Reading a nanobody interface with a DNA-binding protein

A glutamate projects from a helix of the target, a DNA-binding protein, offering a charged tip for hydrogen bonds and a short hydrocarbon stem to lean against. The binder that meets it is a nanobody.

Target sequence: MTDVKAIAKEVVKELKRGQSIVVTASDIALMCAYAPDSKPVRDMLADPTFPPCVSLVEGGTRRYLRKDVERWIERKFQDESRLALQTFRA

Starting nanobody: QVQLQESGGGLVQPGGSLRLSCAASGSISSFNAMGWYRQAPGKQREPVAISTSSGITFYAEPVKGRFTISRDNAQNKVYLQMNSLKPEDTAVYYCWLLDVSYRRQSWGQGTQVTVSS

Predicted structure:
């Protein structure tokens, strides 16, 4: 049985997050708490495993799907923790 | 190149406290870990505490509940609050950084912590 109240809560949650479907390099920098156009951000965007750019608007600004970037960040977080723990405990 | 500079070491009585600080400068990727190792005279260097840039922390068993690691990701600084210090905590404490993207470790020069009556 679908709960209309539960569905409404989920819709409000998504709207309150205020998340764009696509993100720029500046948005990604903010997601990681780094200054825009900093070396850490440039190195991240240059990583061969980083998600492909999507071209939704003509112009010079590269754009990415937010969900792809979030998934990549989560994977890097897991990889970072695993590698760091292996190195720390060795 | 990454340079690590420790500060905050010193002499303290058993049961006392010290706070170590480490600042990292240079080219550091967004995904890194910073932490502390220590080496007592005649012993091998051993891990103490680690904090990742994503906020995960881990502690070696001898220091759990007594030491607290924290970090400032925007400034690439890490801190070690050492409470309830014991003579066996006497060691040179080294700041450590792992750059996960480049799989590169960097070490500071060390700061002496001495716990003695």
């Amino acid at each position: 049985m679908t709960d209309v109240k539960a569905i409404a809560k989920e819709v409000v949650k998504e709207l309150k997050r205020g998340q764009s479907i696509v993100v720029t390099a500046s948005d990604i920098a903010l997601m990681c708490a780094y200054a825009p156009d900093s070396k850490p951000v440039r190195d991240m965007l240059a990583d061969p495993t980083f998600p492909p750019c999507v071209s939704l608007v003509e112009g010079g600004t590269r754009r990415y799907l937010r969900k792809d970037v979030e998934r990549w960040i989560e994977r890097k977080f897991q990889d970072e923790s695993r590698l760091a723990l292996q190195t720390f405990r060795a | 190149q990454v340079q690590l500079q420790e500060s905050g070491g010193g002499l303290v009585q058993p049961g006392g406290s010290l706070r170590l600080s480490c600042a990292a400068s240079g080219s550091i990727s967004s995904f890194n870990a910073m932490g502390w190792y220590r080496q007592a005279p005649g012993k091998q260097r051993e891990p103490v505490a680690i904090s990742t840039s994503s906020g995960i922390t881990f502690y070696a068993e001898p220091v759990k509940g007594r030491f607290t690691i924290s970090r400032d990701n925007a400034q690439n600084k890490v801190y070690l609050q050492m409470n309830s210090l014991k003579p066996e905590d006497t060691a040179v404490y080294y700041c450590w950084l792992l750059d996960v993207s480049y799989r590169r470790q960097s070490w500071g020069q060390g700061t002496q912590v001495t716990v003695s009556s």

Every structure and binding outcome here is inferred by computation, and none has been observed. Residues are numbered sequentially along each chain, without an antibody numbering scheme.

That glutamate is the target's Glu80, and it starts out hydrogen-bonded to the binder's Asn32, Ser53 and Ser54. The binder's Phe31 rests against target Trp72 and Lys76, while its framework and its loops CDR2 and CDR3 cover target residues Leu83 to Phe88. Replacements are always in the binder, and each mutant is made from and compared with the current lead, initially the starting nanobody.

Good or bad for predicted binding: serine 53 to arginine with isoleucine 56 to tyrosine, both in CDR2?

Result: Neither good nor bad. Arg53 gives up serine's hydrogen bonds to target Glu80 and bonds to target Tyr34 instead. Tyr56 settles against target Ser81, which isoleucine only grazed. Gains and losses may cancel, and neither replacement is kept.

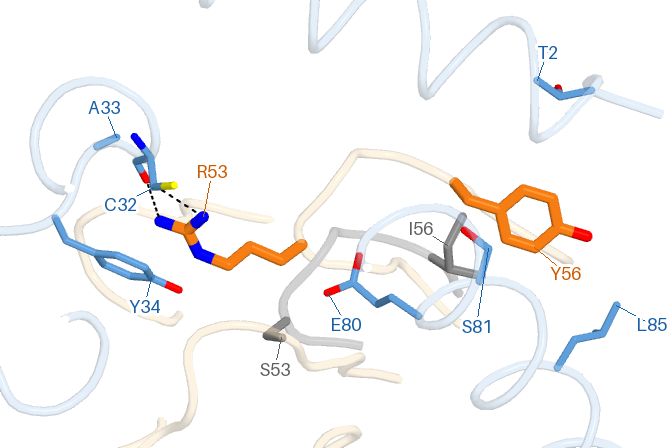
Serine 53 to arginine and isoleucine 56 to tyrosine near target Tyr34, Glu80 and Ser81, with old side chains gray, new ones orange and target residues blue. Only one of the repeated predictions is pictured each time, with dashes for its possible hydrogen bonds; only those that persist from model to model count as bonds in the text.

Should I expect isoleucine 50 to tyrosine with serine 53 to threonine to leave binding intact, or change it?

Result: Change it, for the better, in the prediction. Tyr50 in CDR2 keeps isoleucine's contacts with target Ala84 and Phe88, adds Leu85 and hydrogen-bonds to that residue's backbone. Thr53 preserves the bonds to target Glu80. Tyrosine's longer reach is a plausible cause, though the two changes are not separated. Both enter the current lead.

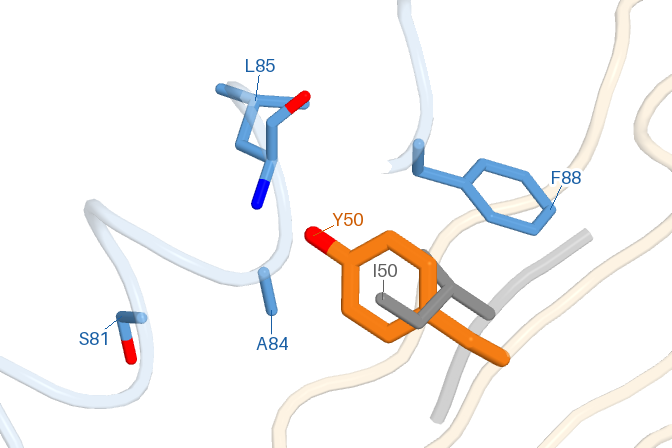
Isoleucine 50 to tyrosine beside target Ala84, Leu85 and Phe88.

With alanine 33 to proline in CDR1, is modelled binding tightened or loosened?

Result: Tightened greatly, by the look of it. Alanine hardly reaches target Ala84, whereas the proline ring nestles against both Ala84 and Glu80. Proline probably fills a small gap and may also stiffen the loop. The gain comes even though binder residues 52 and 54 lose hydrogen bonds to Glu80. Pro33 joins the current lead.

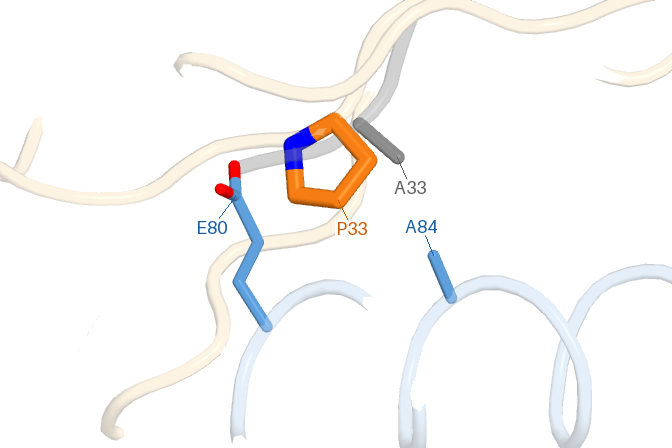
Alanine 33 to proline beside target Glu80 and Ala84.

How would you characterise the predicted outcome of threonine 52 to leucine in CDR2?

Result: Impaired binding. Leucine keeps threonine's contact with target Glu80 and adds Ser81, but the binder's Tyr50 loses its hold on target Leu85. The larger side chain may shift its neighbours in this setting. Thr52 stays.

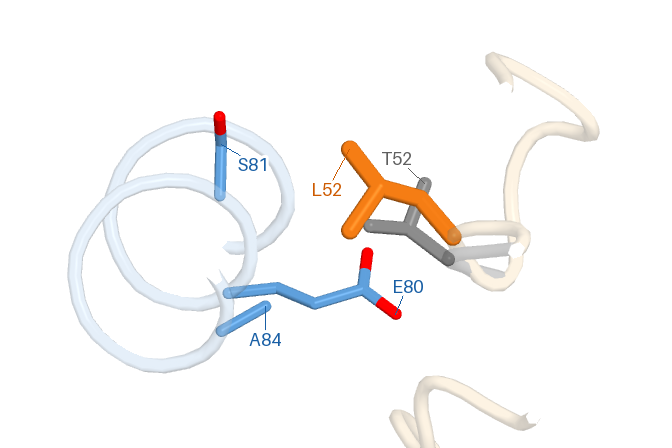
Threonine 52 to leucine near target Glu80, Ser81 and Ala84.

Is isoleucine 28 to alanine with phenylalanine 58 to leucine predicted to harm or help the complex?

Result: Harmful. Position 28 in CDR1 only skims the target either way. In CDR2, Leu58 still meets target Phe88 but no longer Leu85, and the binder's Tyr50 loses its hydrogen bond there. Thinner cover of this hydrophobic patch is a possible cause, and the pair is dropped.

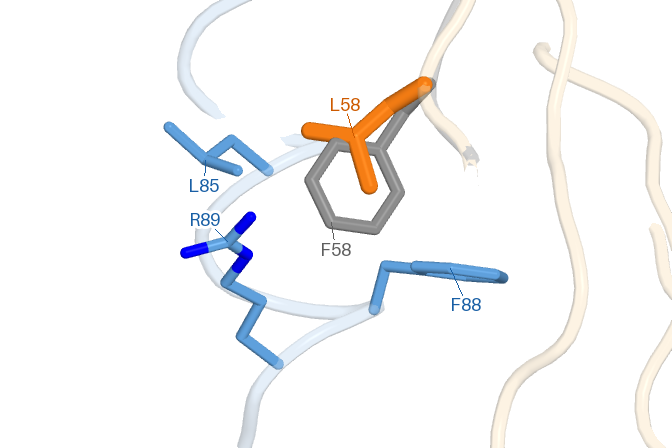
Phenylalanine 58 to leucine near target Leu85 and Phe88.

Good or bad for predicted binding: proline 33 to arginine with isoleucine 56 to serine?

Result: Very bad. The mutant cannot be placed reliably on the target, so it has no new contacts to read. Ile56 only brushed target Ser81, which makes the loss of proline's fit against target Glu80 and Ala84 the likelier cause. The current lead stands.

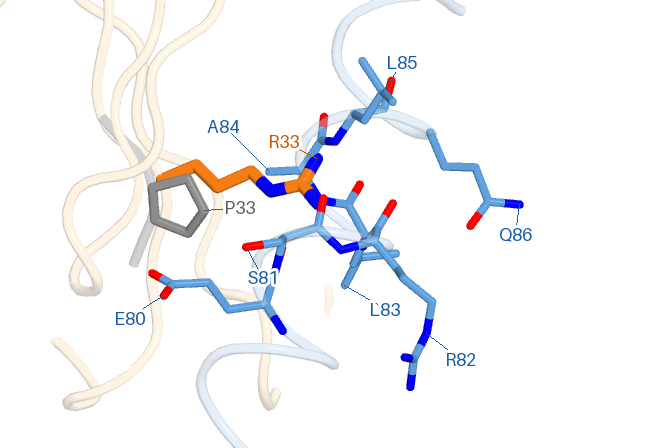
Proline 33 to arginine, laid onto the earlier design's pose near target Glu80, Leu83 and Ala84.

Should I expect serine 54 to asparagine to leave binding intact, or change it?

Result: Leave it intact, as modelled. Both small polar side chains lie against target Phe77, and the binder's Phe31 slips off target Glu80 with little apparent cost. Ser54 stays for lack of a clear gain.

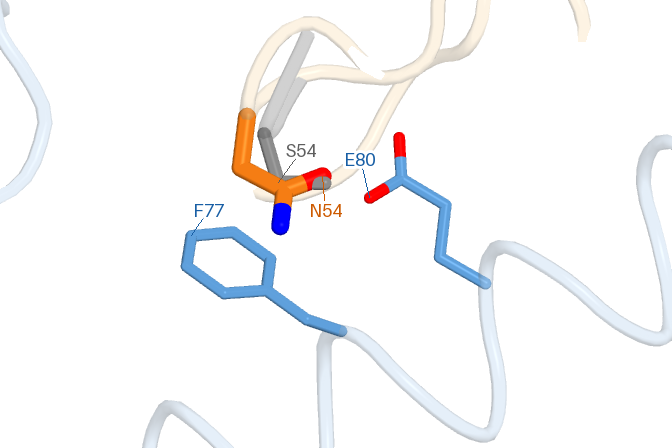
Serine 54 to asparagine beside target Phe77 and Glu80.

With phenylalanine 31 to glutamate and proline 33 to asparagine, is modelled binding tightened or loosened?

Result: Loosened severely, by the look of it, with no dependable bound arrangement. In the current lead, which is retained, Phe31 lies among target Met44, Trp72, Lys76, Phe77 and Glu80. Putting a negative charge in that largely hydrophobic space is probably costly, but Pro33 is lost too, so the blame cannot be divided.

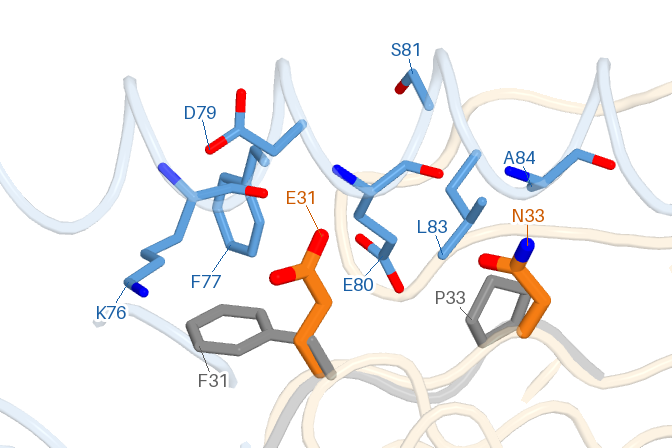
Phenylalanine 31 to glutamate and proline 33 to asparagine, laid onto the earlier design's pose near target Lys76, Glu80 and Ala84.

How would you characterise the predicted outcome of tyrosine 50 to isoleucine, threonine 53 to serine, phenylalanine 58 to methionine and valine 100 to isoleucine?

Result: Greatly impaired binding. Ile50 touches only target Phe88, and Ser53 keeps its bonds to Glu80 but leaves the target's Tyr34 and Phe77 rings. Met58 adds target Ala84, while Ile100 in CDR3 keeps valine's contacts. The binder's Tyr37 also loses target Phe88, and its Arg103 comes near the like-charged target Arg82. Conservative changes may add up, and none is kept.

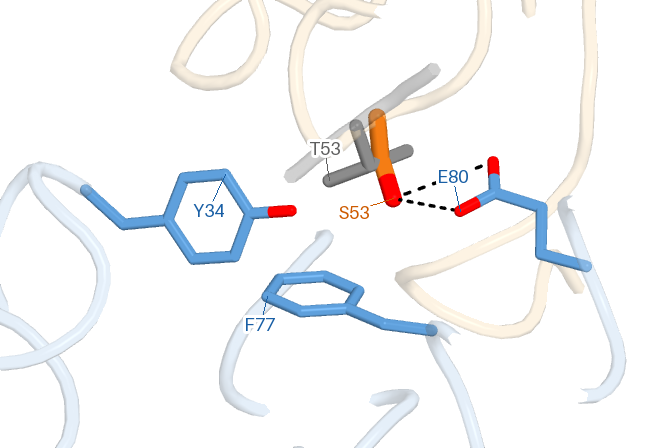
Threonine 53 to serine among target Tyr34, Phe77 and Glu80.

Is proline 33 to arginine, on its own, predicted to harm or help the complex?

Result: Very harmful. No trustworthy complex emerges, so this replacement is damaging without any change at position 56. Although target Glu80 offers an opposite charge, the space beside it and Ala84 seems to suit a compact residue, and arginine is long and flexible. Pro33 stays.

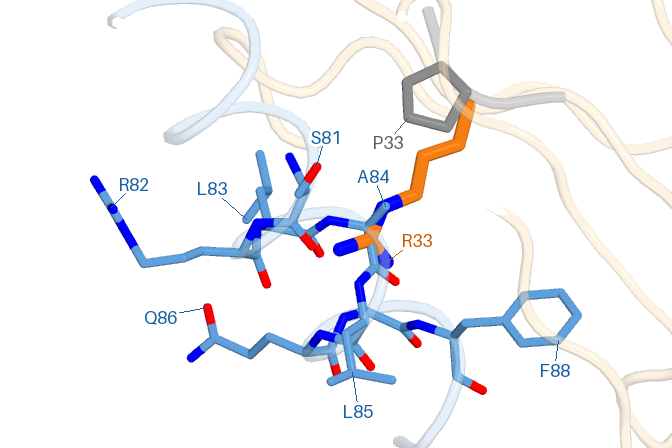
Proline 33 to arginine, laid onto the earlier design's pose near target Leu83, Ala84 and Thr87.

Good or bad for predicted binding: phenylalanine 31 to isoleucine, proline 33 to tyrosine, tyrosine 50 to isoleucine and arginine 103 to tyrosine?

Result: Very bad. Where this mutant would sit is unresolved. It alters residues in all three binding loops that touched target Trp72, Glu80, Ala84 and Leu83. Crowding by Tyr33 is plausible but not isolated, and the set is discarded.

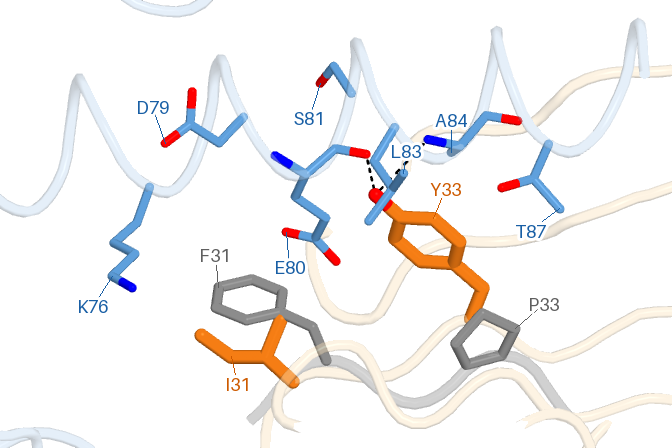
Phenylalanine 31 to isoleucine and proline 33 to tyrosine near target Lys76, Glu80 and Ala84.

Should I expect phenylalanine 31 to leucine to leave binding intact, or change it?

Result: Change it, much for the worse, in the prediction. Leucine retains target Lys76, Phe77 and Glu80 but loses Met44 and Trp72. The binder's Ser30 also loses hydrogen bonds to target Tyr34 and Pro40. Hydrophobicity alone appears insufficient here, and Phe31 stays.

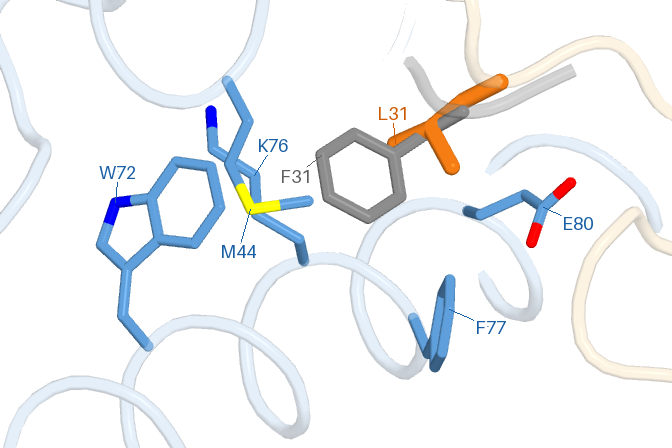
Phenylalanine 31 to leucine near target Met44, Trp72, Lys76 and Phe77.

With phenylalanine 31 to lysine and tyrosine 50 to tryptophan, is modelled binding tightened or loosened?

Result: Loosened severely, by the look of it, and no credible placement is found. Lysine brings a positive charge toward target Lys76, while tryptophan adds bulk where tyrosine met target Ala84, Leu85 and Phe88. Given the sensitivity of position 31, this says little about tryptophan itself. Neither is kept.

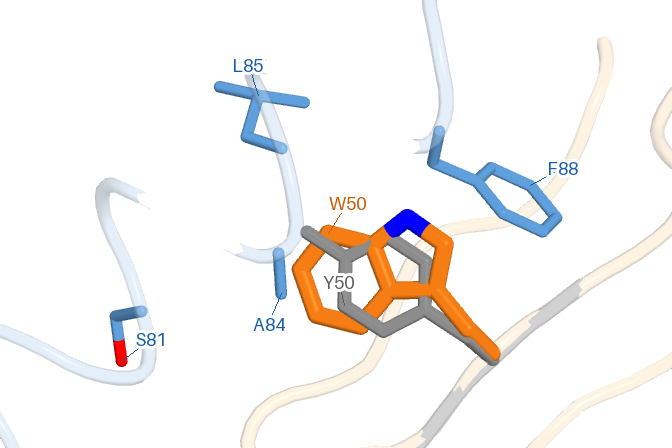
Tyrosine 50 to tryptophan, laid onto the earlier design's pose near target Ala84, Leu85 and Phe88.

How would you characterise the predicted outcome of phenylalanine 31 to tyrosine?

Result: Greatly impaired binding. Tyrosine adds only a hydroxyl, yet like leucine it loses target Met44 and Trp72, and the binder's Ser30 loses the same hydrogen bonds. The pocket seems to need both phenylalanine's shape and its nonpolar tip, so Phe31 remains.

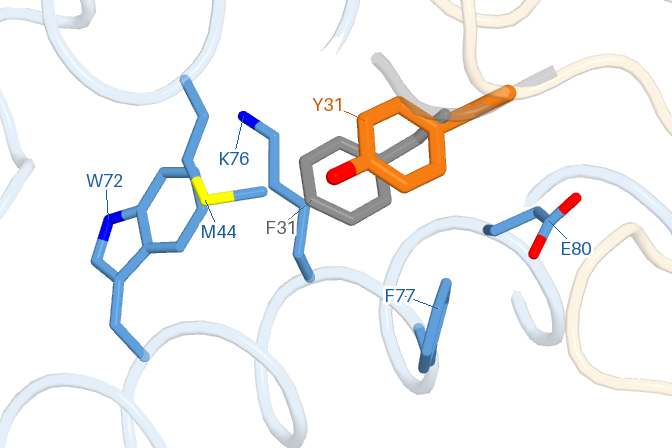
Phenylalanine 31 to tyrosine near target Met44, Trp72, Lys76 and Phe77.

Is serine 30 to valine with leucine 98 to threonine predicted to harm or help the complex?

Result: Very harmful. Val30 in CDR1 gains contacts that include target Val41 and Met44, but cannot make serine's side-chain hydrogen bond to the Pro40 backbone. Thr98 in CDR3 bonds to target Thr87 and abandons Leu83. Either loss might outweigh the added contacts, and the current lead is unchanged.

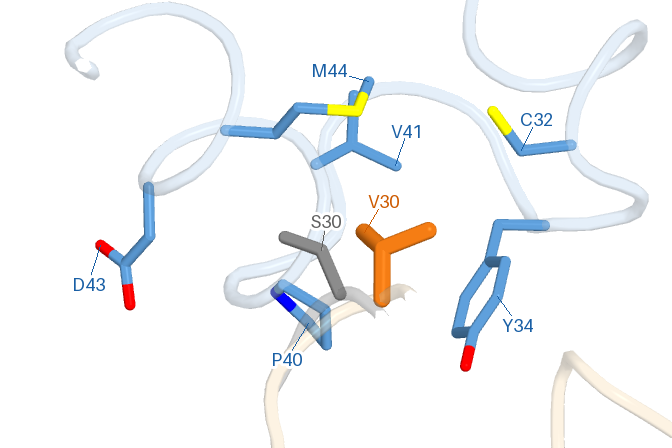
Serine 30 to valine near target Tyr34, Pro40, Val41 and Met44.

Good or bad for predicted binding: serine 30 to glutamine, threonine 53 to serine, leucine 98 to phenylalanine and arginine 103 to lysine?

Result: Very bad. Gln30 holds target Tyr34 but leaves Pro40, and Ser53 again loses the target's Tyr34 and Phe77. Phe98 keeps leucine's partners, while Lys103 no longer rests steadily on target Leu83. The binder's Phe31 also loses target Met44, and its framework Asn73 parts from target Cys32 and Ala33. No single cause stands out, and all are dropped.

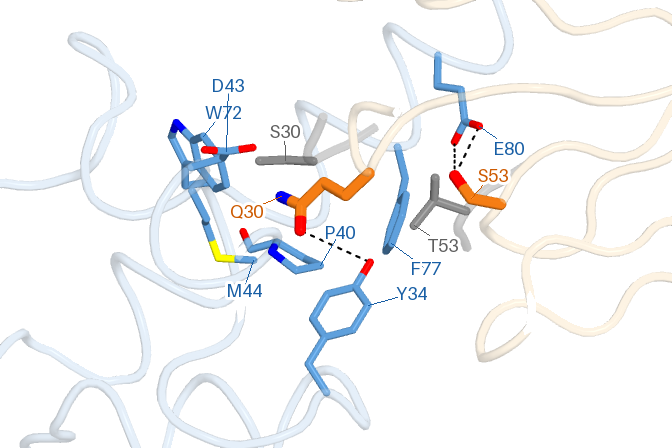
Serine 30 to glutamine and threonine 53 to serine near target Tyr34, Pro40, Phe77 and Glu80.

Should I expect serine 29 to lysine, threonine 52 to leucine, serine 54 to asparagine and isoleucine 56 to aspartate to leave binding intact, or change it?

Result: Change it, for the better, in the prediction. Lys29 in CDR1 lies against target Asp43, which serine scarcely reached, and their opposite charges may help. Leu52 now spans target Phe77, Glu80 and Ser81, Asn54 stays on Phe77, and Asp56 only grazes it. CDR1 resettles, with Gly26 bonding to target Lys39 and Ile28 meeting Pro40, while Ser30 loses its earlier bonds to Tyr34 and Pro40. Leu52 alone was unfavourable and Asn54 neutral, so the credit goes to the combination, which becomes the current lead.

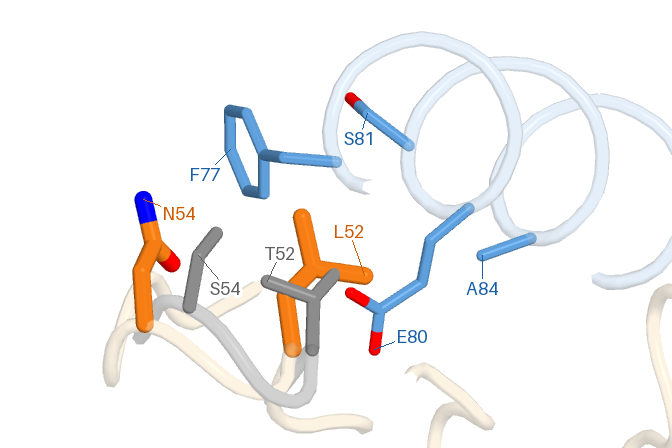
Threonine 52 to leucine and serine 54 to asparagine near target Phe77, Glu80 and Ser81.

With leucine 98 to lysine, is modelled binding tightened or loosened?

Result: Loosened, by the look of it. Lysine hydrogen-bonds to target Thr87 but loses Leu83, as does the binder's Arg103. Threonine made a similar trade here, suggesting that a polar bond does not repay the lost hydrophobic contact. Leu98 stays.

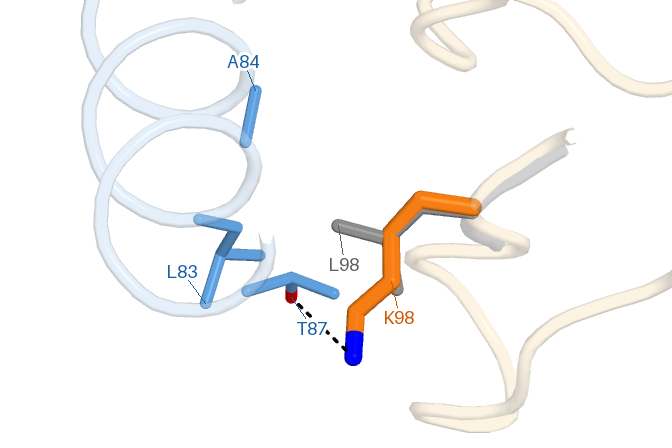
Leucine 98 to lysine near target Leu83 and Thr87.

How would you characterise the predicted outcome of glycine 26 to aspartate, serine 30 to isoleucine, tyrosine 50 to arginine and asparagine 54 to serine?

Result: Greatly impaired binding, with no convincing complex to inspect. Isoleucine lacks the hydroxyl that Ser30 now offers target Asp43, and arginine puts a charge by target Ala84 and Phe88. Asp26 could also disturb the backbone that bonds to target Lys39. These remain guesses, and the set is not kept.

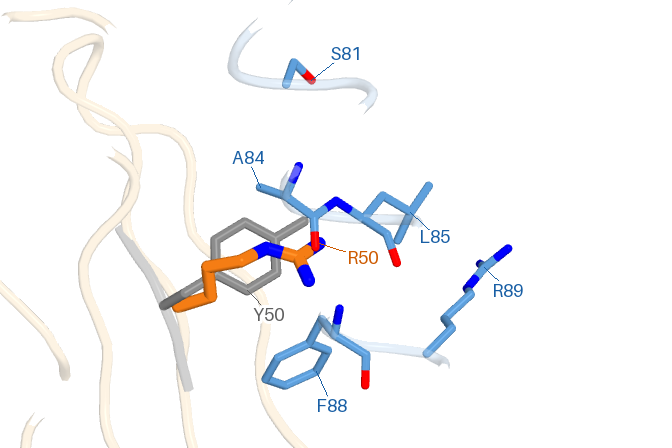
Tyrosine 50 to arginine, laid onto the earlier design's pose near target Ala84, Leu85 and Phe88.

The best design overall carries Lys29, Pro33, Tyr50, Leu52, Thr53, Asn54 and Asp56. It is predicted to bind far better than the starting nanobody, with a confidently modelled interface.

Final nanobody: QVQLQESGGGLVQPGGSLRLSCAASGSIKSFNPMGWYRQAPGKQREPVAYSLTNGDTFYAEPVKGRFTISRDNAQNKVYLQMNSLKPEDTAVYYCWLLDVSYRRQSWGQGTQVTVSS

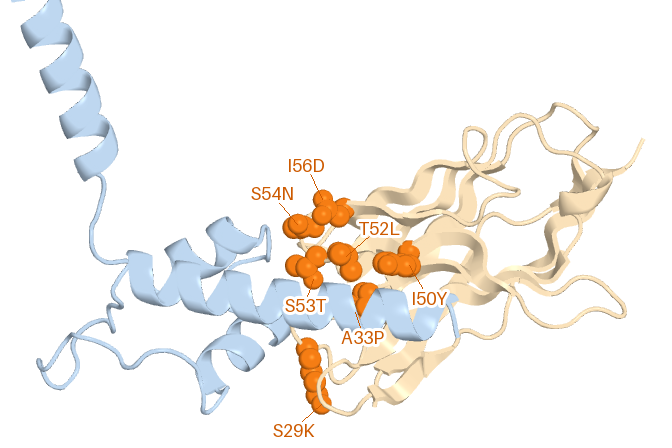
The whole final complex, with the target pale blue, the binder pale orange and side chains that differ from the start as orange spheres.

The predictions most clearly favor two binder residues: phenylalanine at 31, reaching target Met44 and Trp72, and compact proline at 33, against target Glu80 and Ala84. In the final model, Glu80 also takes hydrogen bonds from the binder's Thr53 and a salt bridge from its framework Arg71. Leucine at 98 is favored for covering target Leu83 and Thr87.

On evidence from combined replacements only, the predictions favor tyrosine at 50 over target Ala84 and Phe88, phenylalanine at 58, and a small polar serine at 30 with lysine at 29 beside target Asp43. Position 54 accepts serine or asparagine, while the value of leucine at 52 depends on the accompanying changes.

They disfavor even close substitutes for Phe31, a long charged side chain at 33, and giving up hydrophobic cover of target Leu83 for a hydrogen bond.